Client: An aspartate sits in the middle of this helical site, with binder side chains gathered around it. The protein is a tetratricopeptide repeat protein from Streptomyces.

The target: TLVSRNNLAGAYQATGDLNRAIPLYEATLARCEQTLGPTHANTLVTRDNLAGAYEAAGDLDRAVALYEATLARCEQTLGPTHPDTLVTRDNLAGAYEAAGDLDRAVALYEATLARCEQTLGPTHPDTLTSRTILAHVQAAAQISTAIADALTEANRQPPS

The starting nanobody, numbered sequentially along its chain: DVQLVESGGGLVQPGGSLRLSCAASESIYRVRFLAWYRQGPGEQRELVAVINSDGSAIYADSVKGRFTISRDNAKNMVYLLMSNLRPEDTAVYYCNRHGLGPWGQGTQVTVSS

Folding the sequences together gives this model.
């Protein structure tokens, strides 16, 4: 039934009903932590789901904090190369990106790419995907810097 | 194990269209990146397109403007709409989650010359 509650909350989220999704995830997470413990795989997945719902609602501070705590637990419990750890790392990097913290997003995607190259090799499909994502975010960060520089230059024009 | 099952491949003429589907056995909304890959005869598997959970997409240069990746999180589906198909698009197409290992059997797309 915990899996069923997660699936129902996910369905609410997919239709945009965050008012129902978030409380259901919060209740489910509390129950997972009490009955399964804080490091159980279903507990970690539920934390990841809730963080994603916070992000969708625009509550980026809570999303980032929950992803950061979840990633730390995943790395300690499952290891840095476990598939669930990699999913949470991608989600945290995406949340940083949504929050406009492109430097942290880039750093995290770089770490993911480096690990994929080391463990899977440079031609593995996950490595190719990681490289493509990183290149895209790096390009966005460069564009964002160029826009900021242009705006700063425009604001330095003397008033008449 | 999470299973991703590809379908919708077939034989088409150049310039034709196909829509590939990928059905997941569990919710995909927490999976930030989903992707389509392809492997042509004697070729290495290559990335075709990546879709973010927010709906934004990244495409390989070879398919930009011709292919559209989409996801329906409510139905746990990922799609690849392929238009203006060329013989070089002939391949087995695979759907997978970023960071998850097992490949499905894929779906064959053959564009006749």

Consultant: That is the target's Asp90, met by the binder's Arg32, Phe33 and His98. All structures and binding effects here are computed, and none is measured.

Client: Would R32Y with G99A be worth keeping?

Consultant: No, predicted binding declines sharply. In CDR1, Arg32 forms a salt bridge with the target's Glu55 and hydrogen-bonds to Asp90 and Asn91. In CDR3, the Gly99 backbone bonds to the target's Asp126. The candidate has no reliable placement, and the blame can't be divided between the swaps.

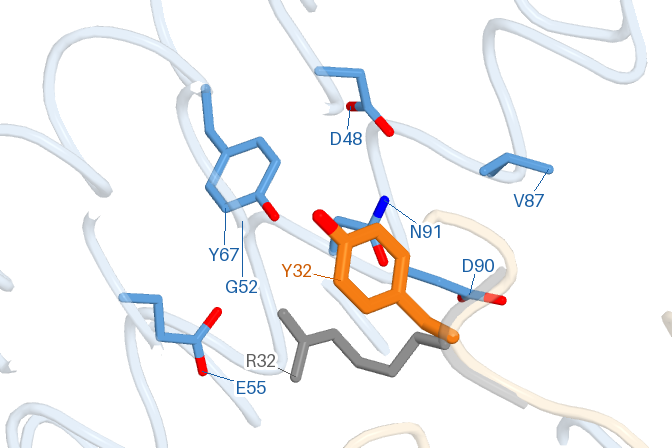
R32Y laid onto the earlier pose, with the old side chain gray, the new one orange, and target residues including Glu55, Asp90 and Asn91 blue. Throughout, dashed lines are the polar contacts of just the one model drawn; the discussion ignores those that don't recur across predictions.

Client: Would I regret ordering Y29S, R97K and G101D together?

Consultant: No, they improve predicted binding and become the current lead. The contacts don't explain it. Ser29 gives up the tyrosine's hold on the target's Gly10, Gln13, Tyr25 and Asn49. In CDR3, position 97 only grazes the target and 101 makes no lasting contact, before or after.

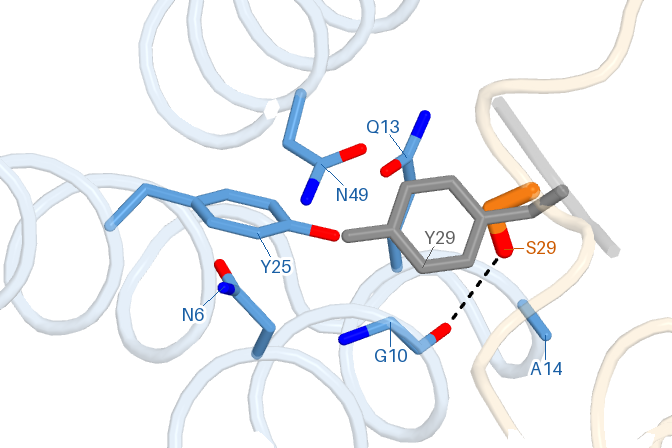
Y29S beside the target's Gly10, Gln13, Tyr25 and Asn49.

Client: True or false: with R32A, it binds less well than the current lead.

Consultant: True, far less well in the prediction, with no dependable pose. Alanine can neither reach the target's Glu55 nor hydrogen-bond to the Asn91 side chain. This lone swap suggests that Arg32 is an anchor.

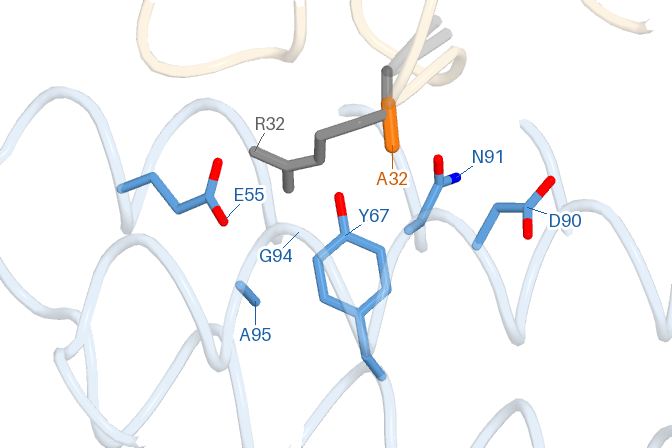
R32A near the target's Glu55, Asp90 and Asn91.

Client: Would binding suffer with R30S, R32T and G99Y?

Consultant: Yes, it is predicted to suffer badly. Ser30 trades salt bridges with the target's Asp48 and Asp84 for a hydrogen bond to Asn49. Thr32 still bonds to Asn91 but loses Glu55. Tyr99 gains contacts with the target's Leu86, Val87, Thr112 and Cys116, plus hydrogen bonds to Asp90 and Ser130, though the losses apparently outweigh them.

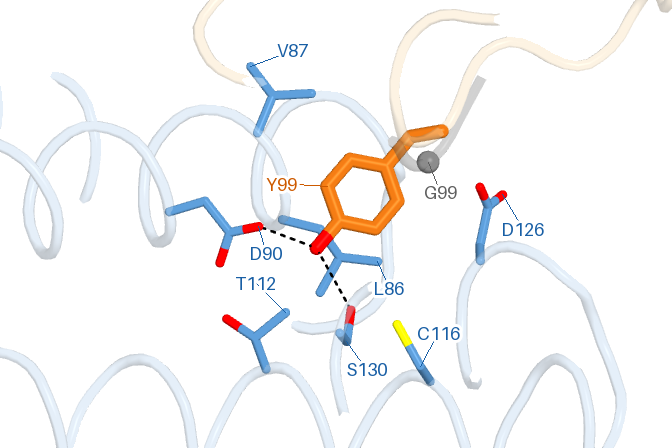
G99Y among the target's Leu86, Val87, Asp90, Thr112, Cys116 and Ser130.

Client: Evaluate V31I with G99F.

Consultant: It probably outperforms the current lead in the model, and takes its place. Position 31 has no stable contact either way. Phe99 keeps the backbone bond to the target's Asp126 and nestles against Leu86, Val87, Thr112 and Cys116. Covering that largely nonpolar patch plausibly explains the gain, though the swap isn't isolated. Meanwhile the binder's Arg32 gains a bond to Tyr67, and Arg30 loses its bridge to Asp48.

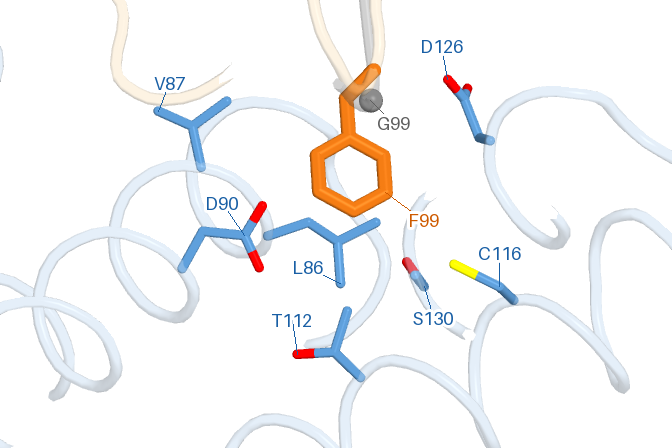
G99F with the target's Leu86, Val87, Thr112, Cys116 and Asp126.

Client: Are F33R and L100S worth adopting?

Consultant: Not especially; predicted binding barely changes, so the current lead stays. Like the phenylalanine, Arg33 lies against the target's Asp90, Tyr109 and Ile133, and it adds a salt bridge to Asp90 and a hydrogen bond to Tyr109. But the binder's His98 loses its own bond to Asp90, perhaps cancelling the benefit. Position 100 only brushes the target either way.

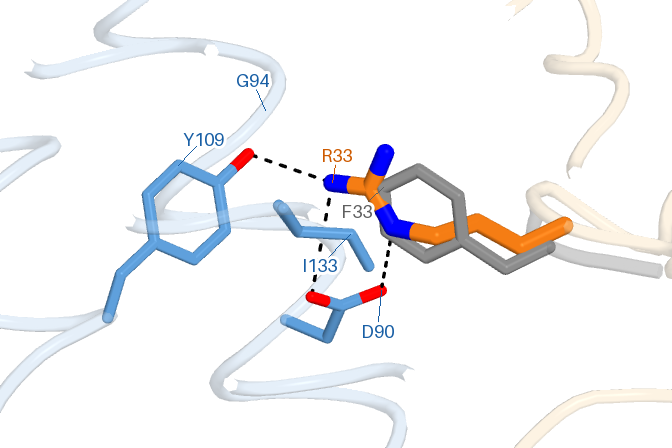
F33R next to the target's Asp90, Tyr109 and Ile133.

Client: Is R32K with F33H something I'd regret?

Consultant: Probably; predicted binding gets worse. Lys32 keeps the bridge to the target's Glu55 but drops the hydrogen bonds to Tyr67 and Asn91 and the contact with Gly94. His33 still touches Tyr109 and Ile133 and bonds to Asp90, while the binder's His98 loses that partner.

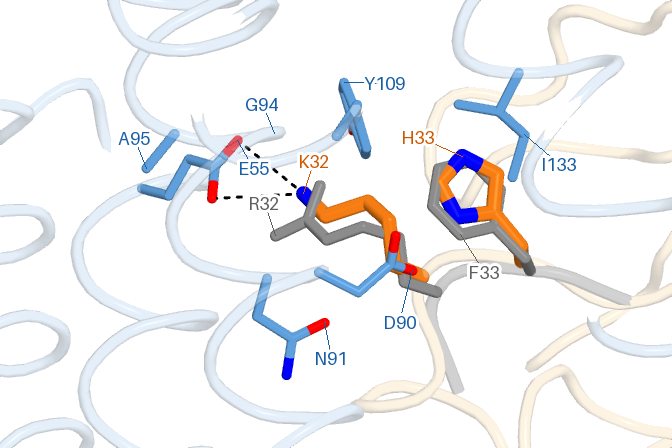
R32K and F33H with the target's Glu55, Asp90, Asn91, Tyr109 and Ile133.

Client: True or false: R32K with L100N falls short of the current lead.

Consultant: False; it is predicted to bind about as well, and the current lead stands. Lys32 again loses the hydrogen bonds but holds the target's Glu55 and rests against Asn91 and Gly94. Asn100 hardly meets the target. I infer that length and positive charge matter most at 32, and that the previous decline involved His33, alone or combined with the lysine.

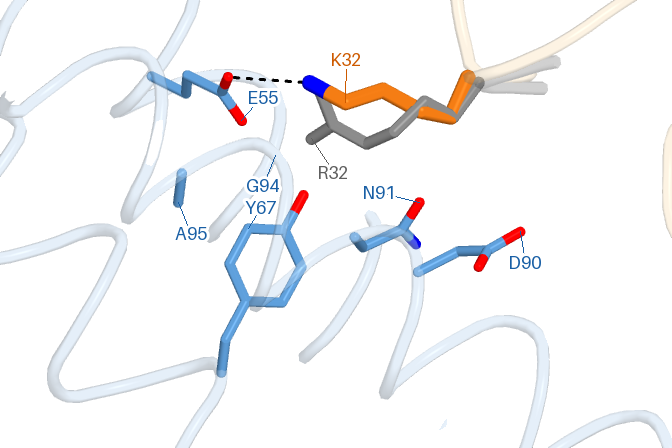
R32K facing the target's Glu55, Tyr67, Asn91 and Gly94.

Client: If R32Y, F33Y and H98K were made, would binding suffer?

Consultant: Yes, the prediction is weaker. Tyr32 leaves the target's Glu55 and Asn91 and lies against Gly94, Glu97 and Ala98. Tyr33 moves from Asp90 and Tyr109 to bond with Glu97. Lys98 replaces histidine's hydrogen bond to Asp90 with a salt bridge and keeps Ser130, but loses Asp126. The missing charge at 32 is a likely contributor.

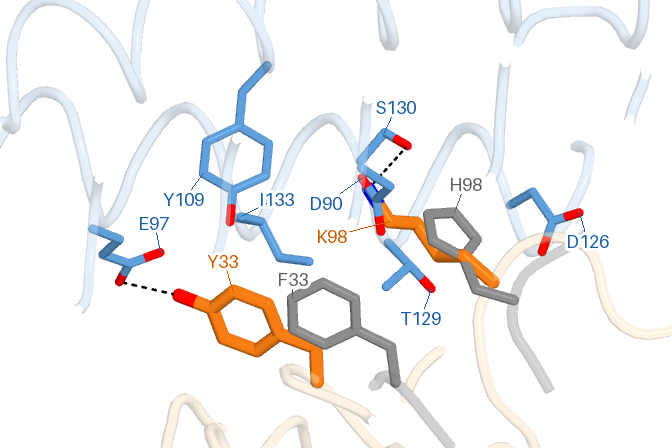
H98K and F33Y amid the target's Asp90, Glu97, Tyr109 and Ser130.

Client: How does R30N compare?

Consultant: It likely beats the current lead in predicted binding, and is carried forward. By now, Arg30 merely leans on the target's Asn49. Asn30 hydrogen-bonds to Gln13, Tyr25 and the Asn49 backbone, and touches Gly52. A short amide that both donates and accepts hydrogen bonds seems to suit this neutral, polar corner. Nearby, the binder's Ser27 gains a backbone bond to Asn7.

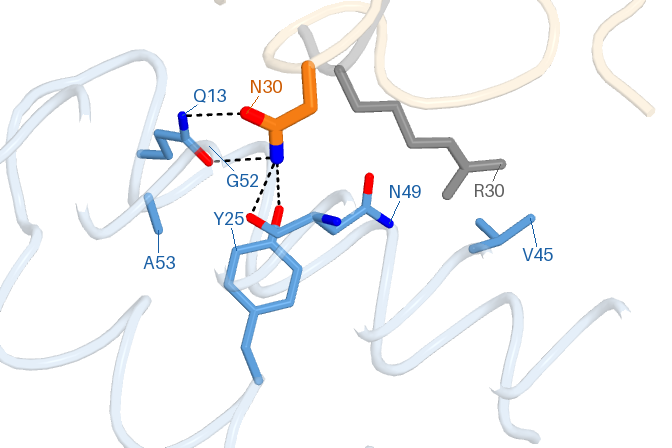
R30N with the target's Gln13, Tyr25, Asn49 and Gly52.

Client: Would S29A be worth keeping?

Consultant: Not particularly; computed binding is about level, so Ser29 stays. Alanine loses the hydrogen bond to the target's Gly10 backbone but still fits against Gly10 and Gln13. The hydroxyl appears dispensable.

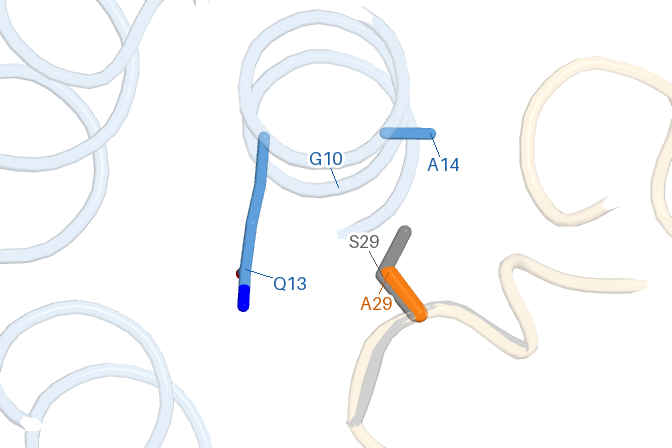
S29A beside the target's Gly10, Gln13 and Ala14.

Client: Would I regret I58F with K97H?

Consultant: Probably; predicted binding gets much worse. In CDR2, Phe58 touches the target's Thr132 and His136 just as isoleucine does, and His97 only skims Asp126 where lysine has no steady partner. The binder's Asn30 loses Gly52 and its bond to the Asn49 backbone, but the contacts don't really account for so large a drop.

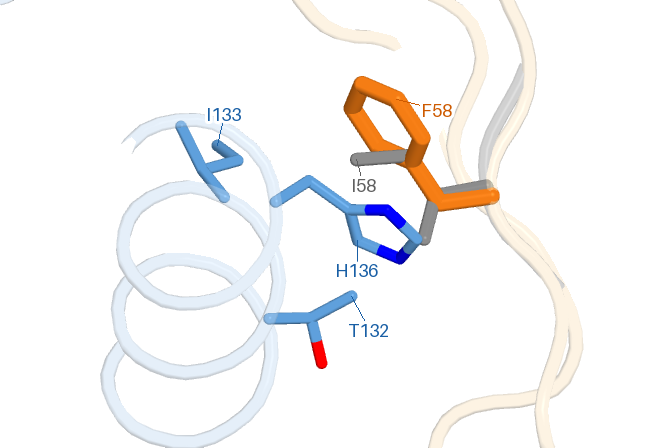
I58F by the target's Thr132, Ile133 and His136.

Client: True or false: N30L with F99N binds less well.

Consultant: True, and by a wide predicted margin. Leu30 touches the target's Asn49 but has no polar group for Gln13 or Tyr25. Asn99 scarcely reaches Leu86 and Val87 and leaves Thr112 and Cys116. A nonpolar residue now faces the polar corner and a polar one the nonpolar patch; either mismatch could be responsible.

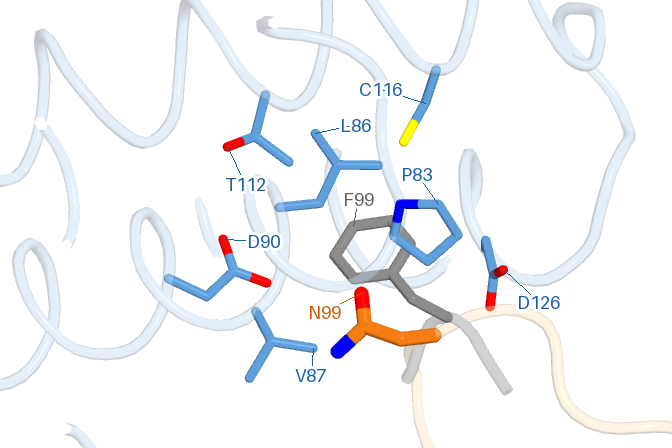
F99N near the target's Leu86, Val87, Thr112 and Cys116.

Client: Would binding suffer with S29H, R32T and V50Y?

Consultant: Yes, severely in the model, which yields no trustworthy pose. Thr32 lacks the charge and reach for the target's Glu55. The other swaps put rings where Ser29 meets the target's Gly10 and Gln13, and where Val50 of CDR2 meets Thr129. Crowding is possible, but losing the arginine could be enough.

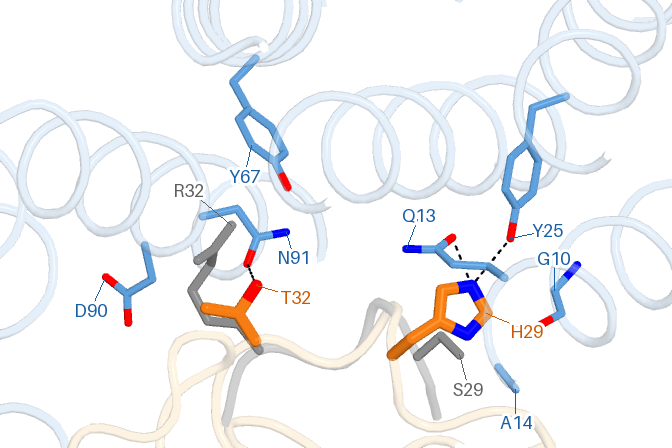
R32T and S29H with the target's Gly10, Gln13, Tyr67 and Asn91.

Client: Evaluate F33Y alone.

Consultant: It probably matches the current lead in predicted binding, and isn't adopted. Tyr33 stays against the target's Tyr109 and Ile133, exchanging contact with Asp90 for a hydrogen bond to Tyr109. The shared ring seems to do most of the work.

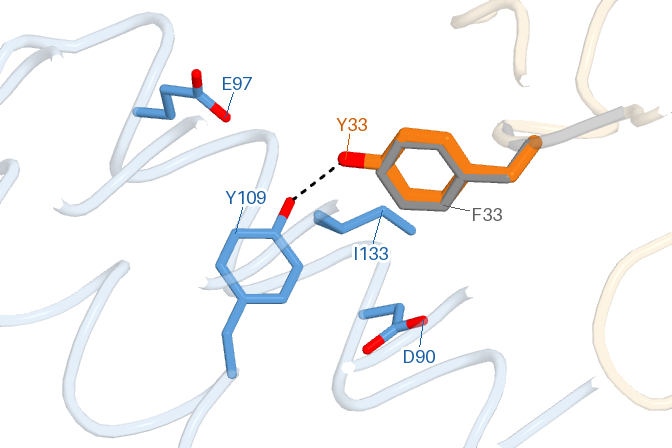
F33Y with the target's Asp90, Tyr109 and Ile133.

Client: Which design comes out best overall?

Consultant: The one carrying Y29S, R30N, V31I, R97K, G99F and G101D. It is predicted to bind far better than the start, with a confidently modelled interface.

Its sequence: DVQLVESGGGLVQPGGSLRLSCAASESISNIRFLAWYRQGPGEQRELVAVINSDGSAIYADSVKGRFTISRDNAKNMVYLLMSNLRPEDTAVYYCNKHFLDPWGQGTQVTVSS

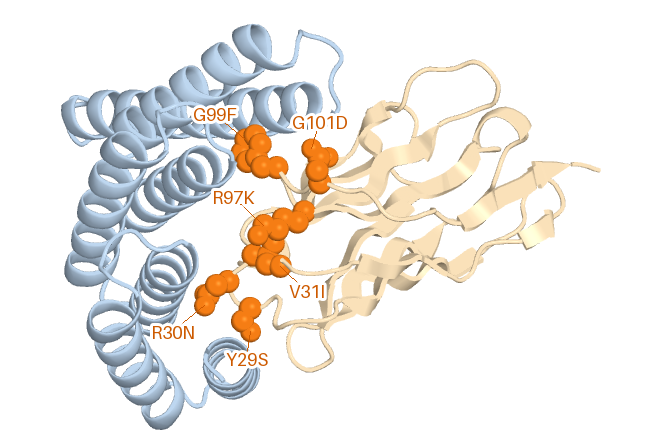
The final complex, with the target pale blue, the binder pale orange and side chains that differ from the start as orange spheres.

Client: So what does this target want from a binder?

Consultant: The predictions favor a long, positive side chain at binder position 32 to reach the target's Glu55: arginine, or possibly lysine. They favor asparagine at 30 for Gln13, Tyr25 and Asn49, and phenylalanine at 99 over Leu86, Val87, Thr112 and Cys116. Position 33 suits phenylalanine, tyrosine or arginine against Tyr109 and Ile133, while serine or alanine serves at 29 and position 100 looks tolerant.

The best design also retains His98, bonded to the target's Asp90 and Ser130. Its Tyr37, Arg45, Leu47, Val50, Ile58 and Trp103 cover the target's stretch from Pro125 to His136, though none is changed in isolation.

Above all, the predictions argue against an uncharged residue at 32. They also disfavor the pairs R32K with F33H, N30L with F99N, and I58F with K97H.